# Side-chain swaps in a nanobody against a YqaJ domain protein

Our target was the YqaJ viral recombinase domain-containing protein from Alphaproteobacteria.

Target sequence: MIDASSFSSRHNAFWSNYTPTSEHYVRRINLEYAERWSPPLDKPMVPIRAALVAELAFARVCAKLSDIQADKIENIALADARRRMRPLLQDPLTLDHSITPEEDSQTSHMERILHSFFISKKKRIITRPVFAGCGYIDTSEGDIVIGGCLYEIKTVDRPFRSMDVRQLITYCALNNQSKQFDITNIGIINPRRGLYFEASVDAVSYEISGVSIQNLYDFIVHAISSGDISR

Starting nanobody, numbered sequentially along the chain: QGQLVESGGGLVQPGGSLRLSCADAGSIDGIIIMGWYRQAPGKERELVARIFLVDIAEYADFVKGRFTISRDNAKSTLYLQMNSLKPEDTAMYYCAKRLKISLGRSETYWGQGTRVTVSA

Co-folded model of the target and the binder:
């Protein structure tokens, strides 16, 4: 059993076969379709600490949106961010270091721009949506649903990649089976770069695969249910 | 939507101050960025200052420390406080807003401009 993130970053033969135009689409996302809603953070930071800062910022926003008492938010958010990052690292000792004043400043900046972005949509918000598994993909957690749009938060200073789109489409395929959420749109947010992208799943499917989103969901579900992911 | 009206331009001596205003008759829903641009005769339009959805300001290098952009959401008005003005600041000043029209589609709307002249 693997999670949706692992499926989206692996099995390149499947993704190349069924989404042959995804690299072209992602190039256009980065050059044309992405929007800037905040200035980028241009102060350098060690990558593991930069990722922790972004996870902490999102965890603080999730705690606020869940009506956690203000005096409890920091401890809950920091514990949550460390817990989520620890399995991703070979040597997680640096996660236990205290948050420095500069790190707290960057965290507060990201928290503010994420919170402002989310509430500006004026739609119902579901933080950390949990998607039922399908086939050999286990129960998987996304970042946030706002109205009918599923967003993923990217924590590192890099352009959007095809694997980011794959991850979102995989969650949408799981949701199409389980019928848990009404999702018709996807988005990718990078608070370190101050950039976001949004599109309907229909537009995305056309651009990356040339087929309907329902056909693309069927290909994904068939592959993960039969264990035939080489095609 | 995108009726932007600039005011506050005029003639001022070097070292003087002006406050530009940009009234926005449209809704503030869907606004991503608002900003001030300028165009001197024979030059391309260039960014002066912009303010993002999150009320974070960004300034062109030539402006740092002299101008302040601000926004009053209750009045739907964008301001540019211009201090320590120089002859090089002489230009037509434009207000702009970038507005989300629909999912994945945004457009930029421009005002008509207000003239700023800095001369002795």
């Amino acid at each position: 059993m693997i999670d949706a993130s692992s499926f989206s970053s692996r099995h390149n033969a499947f993704w190349s076969n069924y989404t042959p135009t995804s690299e072209h689409y992602v190039r256009r996302i980065n050059l044309e379709y992405a929007e800037r809603w905040s200035p980028p953070l241009d102060k350098p930071m060690v990558p593991i600490r930069a990722a922790l800062v972004a996870e902490l910022a999102f965890a603080r926003v999730c705690a606020k949106l869940s009506d956690i008492q203000a005096d409890k938010i920091e401890n809950i958010a920091l514990a949550d961010a460390r817990r989520r990052m620890r399995p991703l690292l070979q040597d997680p000792l640096t996660l236990d270091h205290s948050i420095t004043p500069e790190e707290d400043s960057q965290t507060s900046h990201m928290e503010r721009i994420l919170h402002s972005f989310f509430i500006s949509k004026k739609k119902r918000i579901i933080t950390r949506p949990v998607f039922a598994g399908c086939g050999y993909i286990d129960t998987s957690e996304g970042d946030i649903v706002i109205g009918g749009c599923l967003y993923e938060i990217k924590t590192v200073d890099r352009p959007f990649r095809s694997m980011d789109v794959r991850q979102l489409i995989t969650y949408c395929a799981l949701n199409n089976q389980s019928k848990q959420f009404d999702i018709t749109n996807i988005g990718i947010i990078n608070p370190r770069r101050g950039l976001y992208f949004e599109a309907s799943v229909d537009a995305v499917s056309y651009e990356i695969s040339g087929v309907s989103i329902q056909n693309l969901y069927d290909f994904i579900v068939h592959a993960i249910s039969s264990g035939d992911i080489s095609r | 939507q995108g009726q932007l009206v600039e005011s506050g331009g005029g003639l001022v001596q070097p070292g003087g101050s002006l406050r530009l205003s940009c009234a926005d008759a449209g809704s503030i829903d869907g606004i991503i960025i608002m900003g001030w641009y300028r165009q001197a005769p024979g030059k391309e339009r260039e960014l002066v200052a912009r303010i993002f959805l999150v009320d974070i300001a960004e300034y062109a290098d030539f402006v740092k420390g002299r101008f302040t952009i601000s926004r009053d959401n209750a009045k739907s008005t964008l301001y540019l406080q211009m201090n320590s003005l120089k002859p090089e600041d002489t230009a037509m000043y434009y207000c702009a807003k970038r507005l989300k029209i629909s999912l994945g589609r945004s457009e930029t709307y421009w005002g008509q401009g207000t003239r700023v002249t800095v001369s002795a």

All the structures and outcomes here were predicted by computer, and none was measured in the laboratory.

## V54I

The first candidate carried V54I, in the nanobody's CDR2, and computed binding went down from the starting design. The original valine lay against the target's helical residues I113 and S116. Isoleucine added only one carbon, yet the nanobody could no longer be placed reliably, which suggested that room here was tight. The starting design remained the current lead.

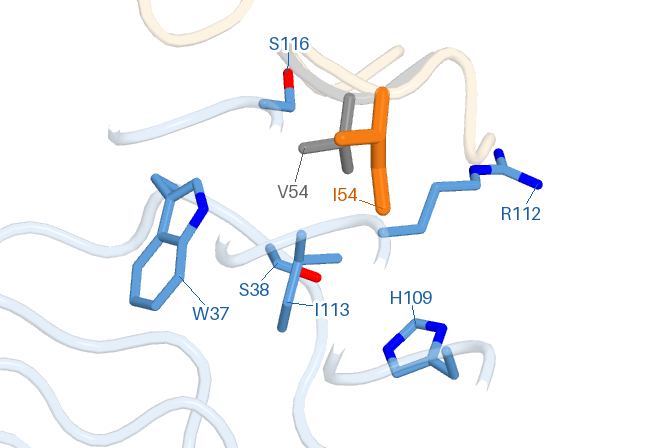
V54I is shown with the old side chain in gray, the new one in orange, and target residues including R112, I113 and S116 in blue. Here and below, any dashes link polar atoms that lie close in one sampled model; the description keeps to bonds found in a majority of the models.

## V54W

Next came V54W, which was also predicted to bind worse than the current lead. Picture a bulky double ring where valine had met the target's I113 and S116. Crowding was a plausible cause, although the modelled complex was too uncertain to show it.

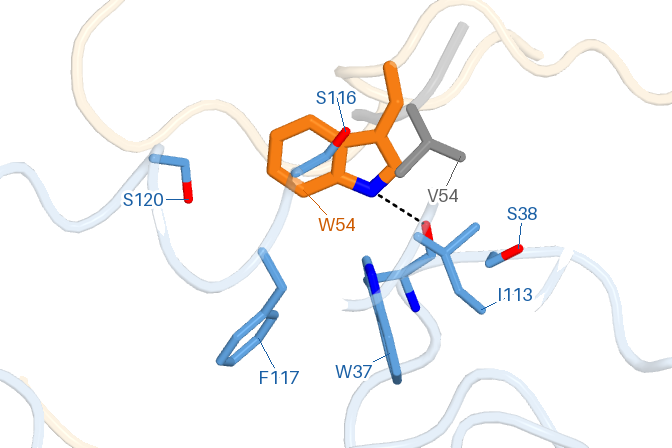
V54W appears with target residues W37, I113, S116, F117 and S120.

## F52V

With F52V, in the same loop, predicted affinity was lower. Phenylalanine had rested along a target loop, touching R36, W37, S38 and P39. The valine candidate had no dependable placement, perhaps because a short, branched side chain could not cover the surface that the flat ring had.

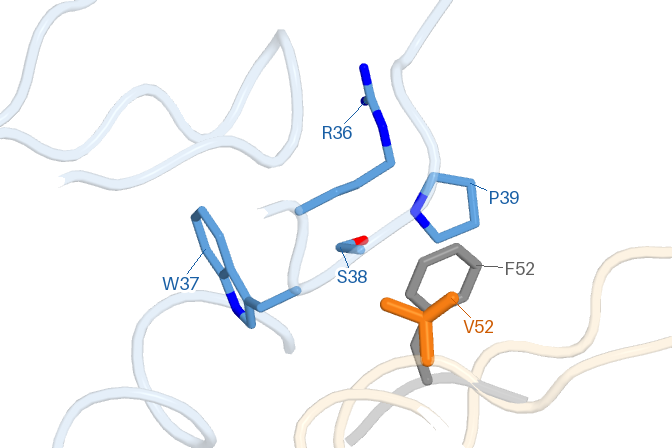
F52V is laid onto the earlier design's pose, beside target residues R36, W37, S38 and P39.

## L103G/S106T

Now to CDR3, where the pair L103G/S106T was predicted to be damaging. L103 had nestled against the target's strand residues N185, E198, A199 and S200, while S106 only grazed target E35. The new contacts could not be read with confidence. Losing the whole leucine side chain looked costly, but because the swaps came together, neither could take the blame alone.

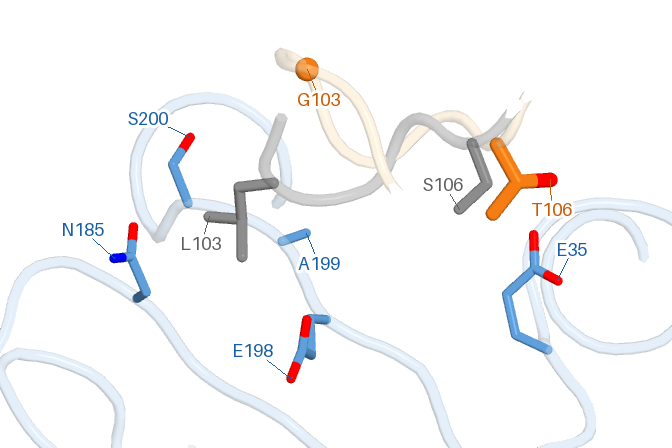
L103G/S106T is superimposed on the earlier pose, with target residues E35, N185, E198, A199 and S200.

## S106A

A single swap followed, S106A, and the modelled interface deteriorated. Serine had only brushed target E35, and the alanine candidate gave no trustworthy arrangement, so the contacts did not explain the loss.

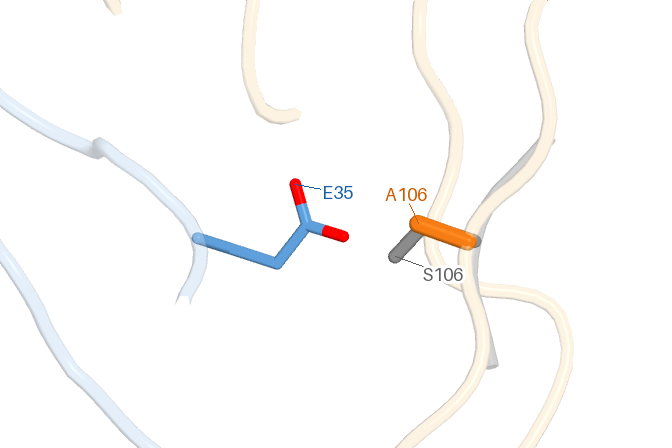
S106A is shown near target residue E35.

## I56N

Back in CDR2, I56N sent computed binding down. Isoleucine had leaned on the target's P39 and R112; with asparagine, the nanobody's position became uncertain. A proline ring and an arginine stem both offer nonpolar surface, which probably suited a hydrocarbon better than a polar amide. The starting design was still the current lead.

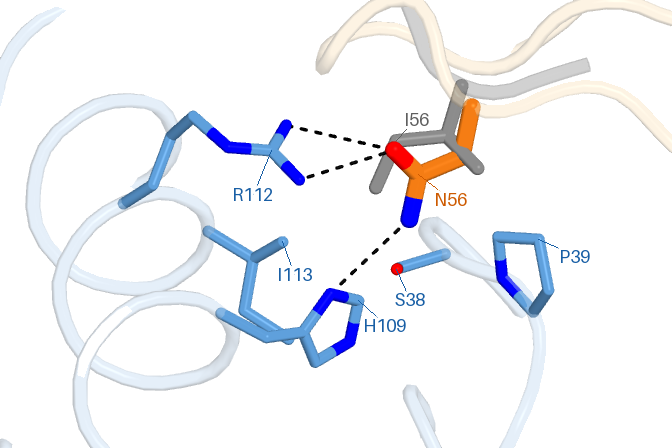
I56N appears among target residues S38, P39, H109, R112 and I113.

## V54A

The candidate with V54A was predicted to bind far better. Where valine had touched the target's I113 and S116, alanine sat against R112 and I113 and formed a backbone hydrogen bond to R112. Its neighbours adjusted too. Nanobody L53 picked up target W37 and S116, nanobody R50 was no longer close to the similarly charged target R36, and nanobody I56 let go of target R112.

Think back to isoleucine and tryptophan. Taken together, these swaps suggested that a smaller side chain let the CDR2 backbone settle against the target helix. V54A was carried forward in the current lead.

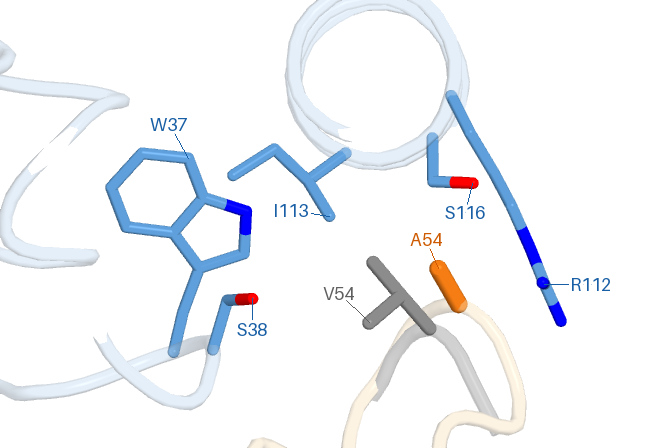
V54A is drawn with target residues W37, S38, R112, I113 and S116.

## A54D

From that design came A54D, and predicted affinity was far lower. Alanine's fit against target R112 and I113, with its backbone hydrogen bond, gave way to a complex too uncertain to interpret. You might have expected aspartate to pair with that arginine. More likely, its extra bulk and the cost of stripping water from a charge beside I113 outweighed any attraction.

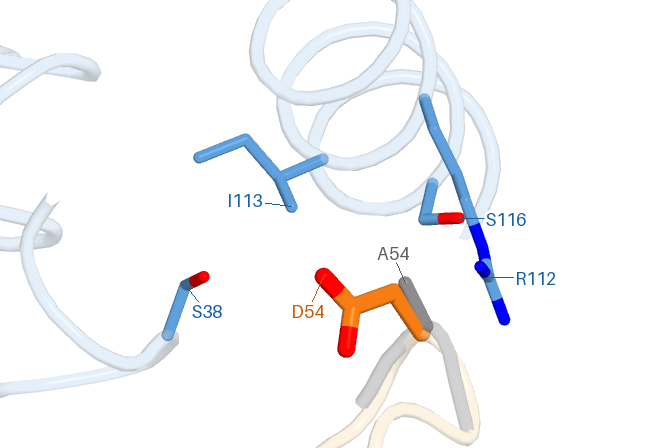
A54D is overlaid on the earlier pose, next to target residues S38, R112, I113 and S116.

## F52T/A54D

When F52T/A54D was applied to the current lead, the modelled interface deteriorated sharply. The nanobody sat differently on the target. T52 had no consistent partner, whereas phenylalanine had covered target R36 through P39, and D54 touched target V46 instead of R112 and I113. Since A54D alone had already caused a large predicted loss, threonine's share was unclear. Both swaps were dropped.

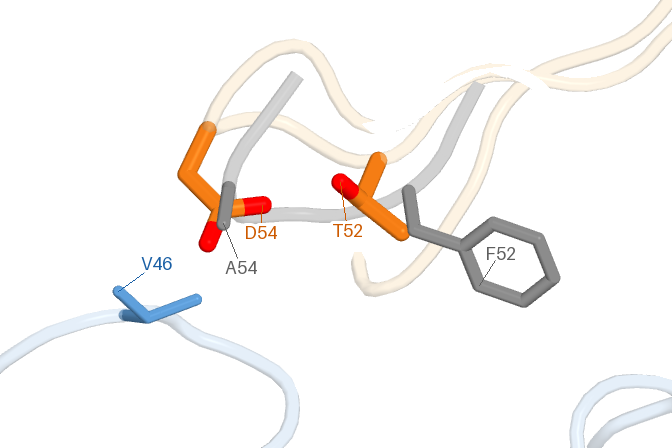
F52T/A54D is shown with the old binder laid onto the new pose, alongside target residue V46.

## I32L/I33Y

Over in CDR1, I32L/I33Y was predicted to be advantageous. I32 had rested on target W37, while leucine, the same size but branched farther from the backbone, reached target E35 and Y196. Nanobody position 33 only skimmed target R36, before and after. Elsewhere, nanobody L53 lost target W37, and nanobody R50 returned to the vicinity of target R36.

The changed packing at position 32 offered a possible explanation, but no candidate separated the two swaps. Both joined V54A in the current lead.

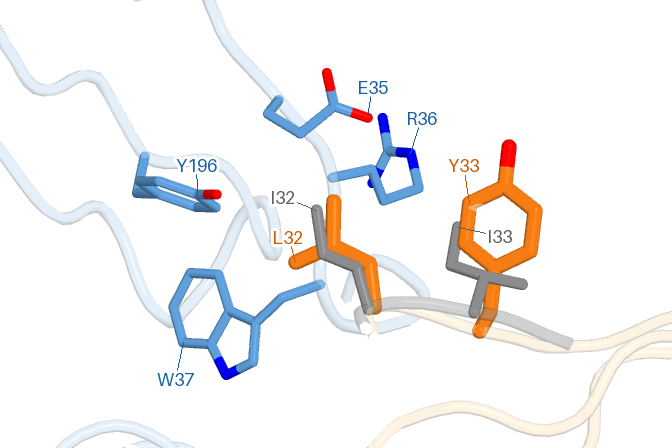
I32L/I33Y appears with target residues E35, R36, W37 and Y196.

## L103R

After L103R, computed binding went down steeply. Leucine had spread across the target's N185, E198, A199 and S200; arginine kept only N185, to which it hydrogen-bonded. Nanobody K100 gained packing against target E198 and left the like charge of target K121, and nanobody S106 gained a hydrogen bond to target E35, but these did not compensate. The strand surface seemed to favor compact, nonpolar coverage, and leucine stayed.

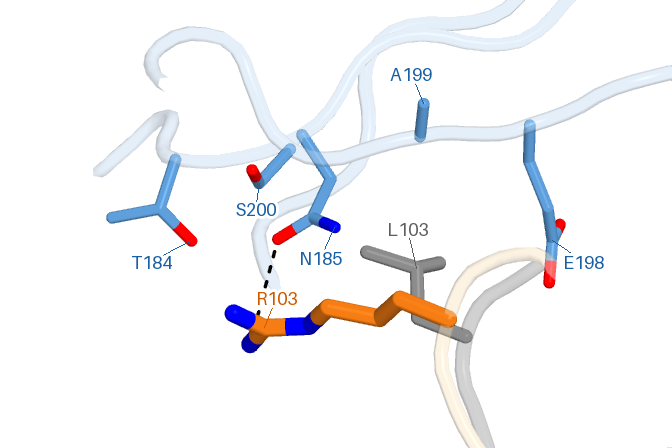
L103R is drawn beside target residues T184, N185, E198, A199 and S200.

## R98K

Another CDR3 candidate, R98K, was predicted to bind worse than the current lead. Both arginine and lysine formed a salt bridge with target E35, and nanobody S106 even added a hydrogen bond to that glutamate. The contacts alone therefore left the decline unexplained. Arginine's broad, flat charged group may have engaged the carboxylate better.

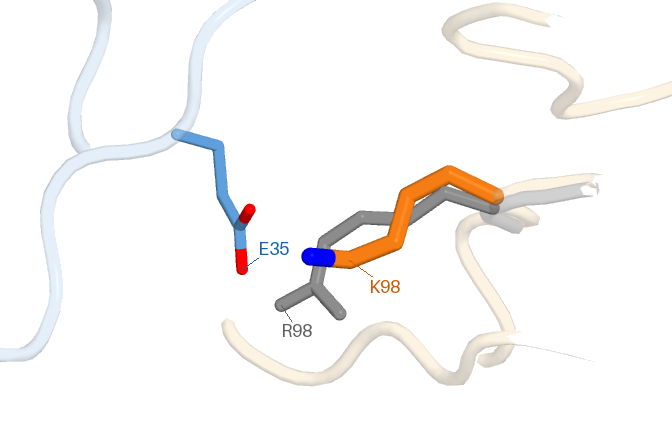
R98K is shown with target residue E35.

## E58R

The charge reversal E58R, in CDR2, was predicted to be tolerated, with computed binding about the same. Glutamate had hardly reached target P39, whereas arginine lay against it, and nanobody L53 regained target W37. These extra contacts brought no evident benefit, so the current lead kept E58.

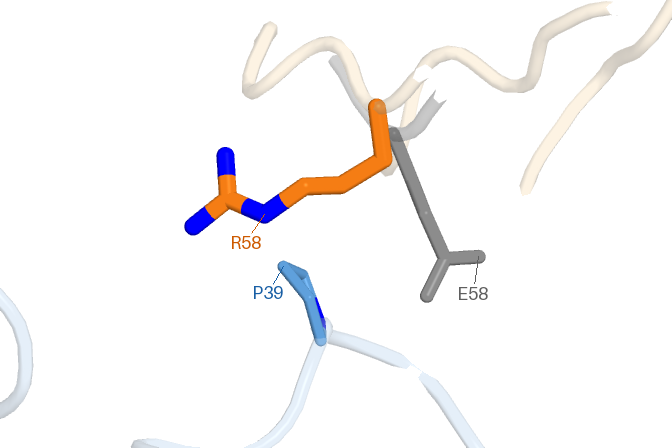
E58R appears next to target residue P39.

## S106G

With S106G, the modelled interface improved. Serine had made only glancing contact with target E35 and Y196, while glycine formed a backbone hydrogen bond to E35. Nearby, nanobody K100 settled against target E35 and moved clear of target K121, and nanobody R105 met target Y33.

Recall that alanine here had lowered predicted affinity, albeit in the starting design. Removing the hydroxyl therefore seemed an incomplete explanation; glycine's backbone freedom may have let CDR3 fit more closely. This candidate became the current lead.

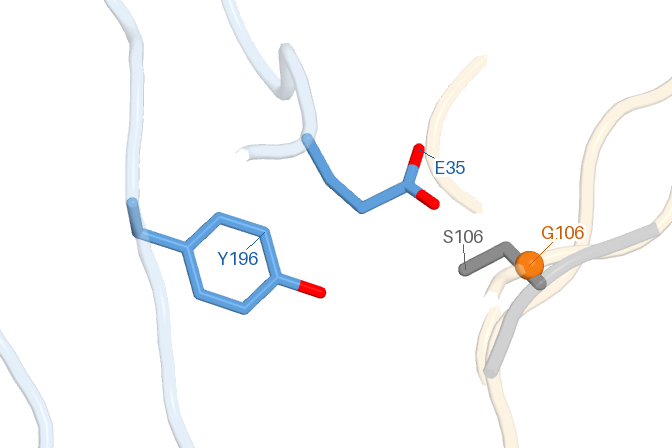
S106G is drawn with target residues E35 and Y196.

## I32L/I33Y/V54A/S106G

The best design overall combined I32L/I33Y/V54A/S106G. It was predicted to bind far better than the starting nanobody, and its interface was modelled with confidence.

Final sequence: QGQLVESGGGLVQPGGSLRLSCADAGSIDGILYMGWYRQAPGKERELVARIFLADIAEYADFVKGRFTISRDNAKSTLYLQMNSLKPEDTAMYYCAKRLKISLGRGETYWGQGTRVTVSA

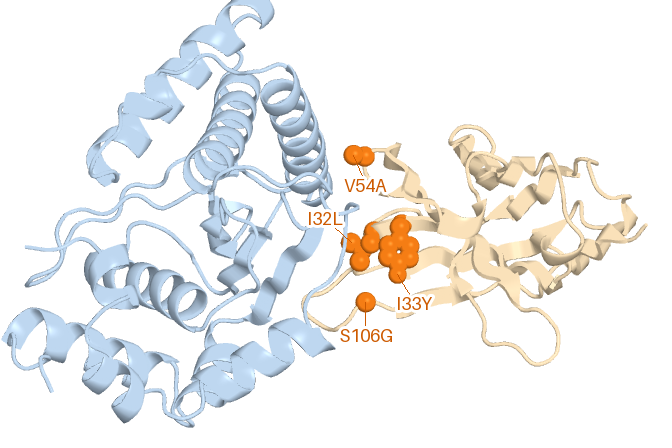
The whole final complex shows the target in pale blue and the nanobody in pale orange, with I32L/I33Y/V54A/S106G as orange spheres.

So what did this target want from a binder? In CDR2, the predictions favored aromatic F52 along the target's R36 to P39 loop, nonpolar I56 on target P39, and a small alanine at 54 against target R112 and I113. In CDR1, they favored L32 and Y33 as a pair, with the leucine on target E35 and Y196.

In CDR3, they favored leucine at 103 across the target strands, with arginine at 98 and glycine at 106 both engaging target E35. Salt bridges from nanobody D29 to target K122 and from nanobody K100 to target E198 also persisted, although no swap tested them.

The choices to avoid, on these predictions, were bulk or negative charge at nanobody position 54, a small replacement for the ring at 52, a polar amide at 56, lysine at 98, arginine at 103 and alanine at 106.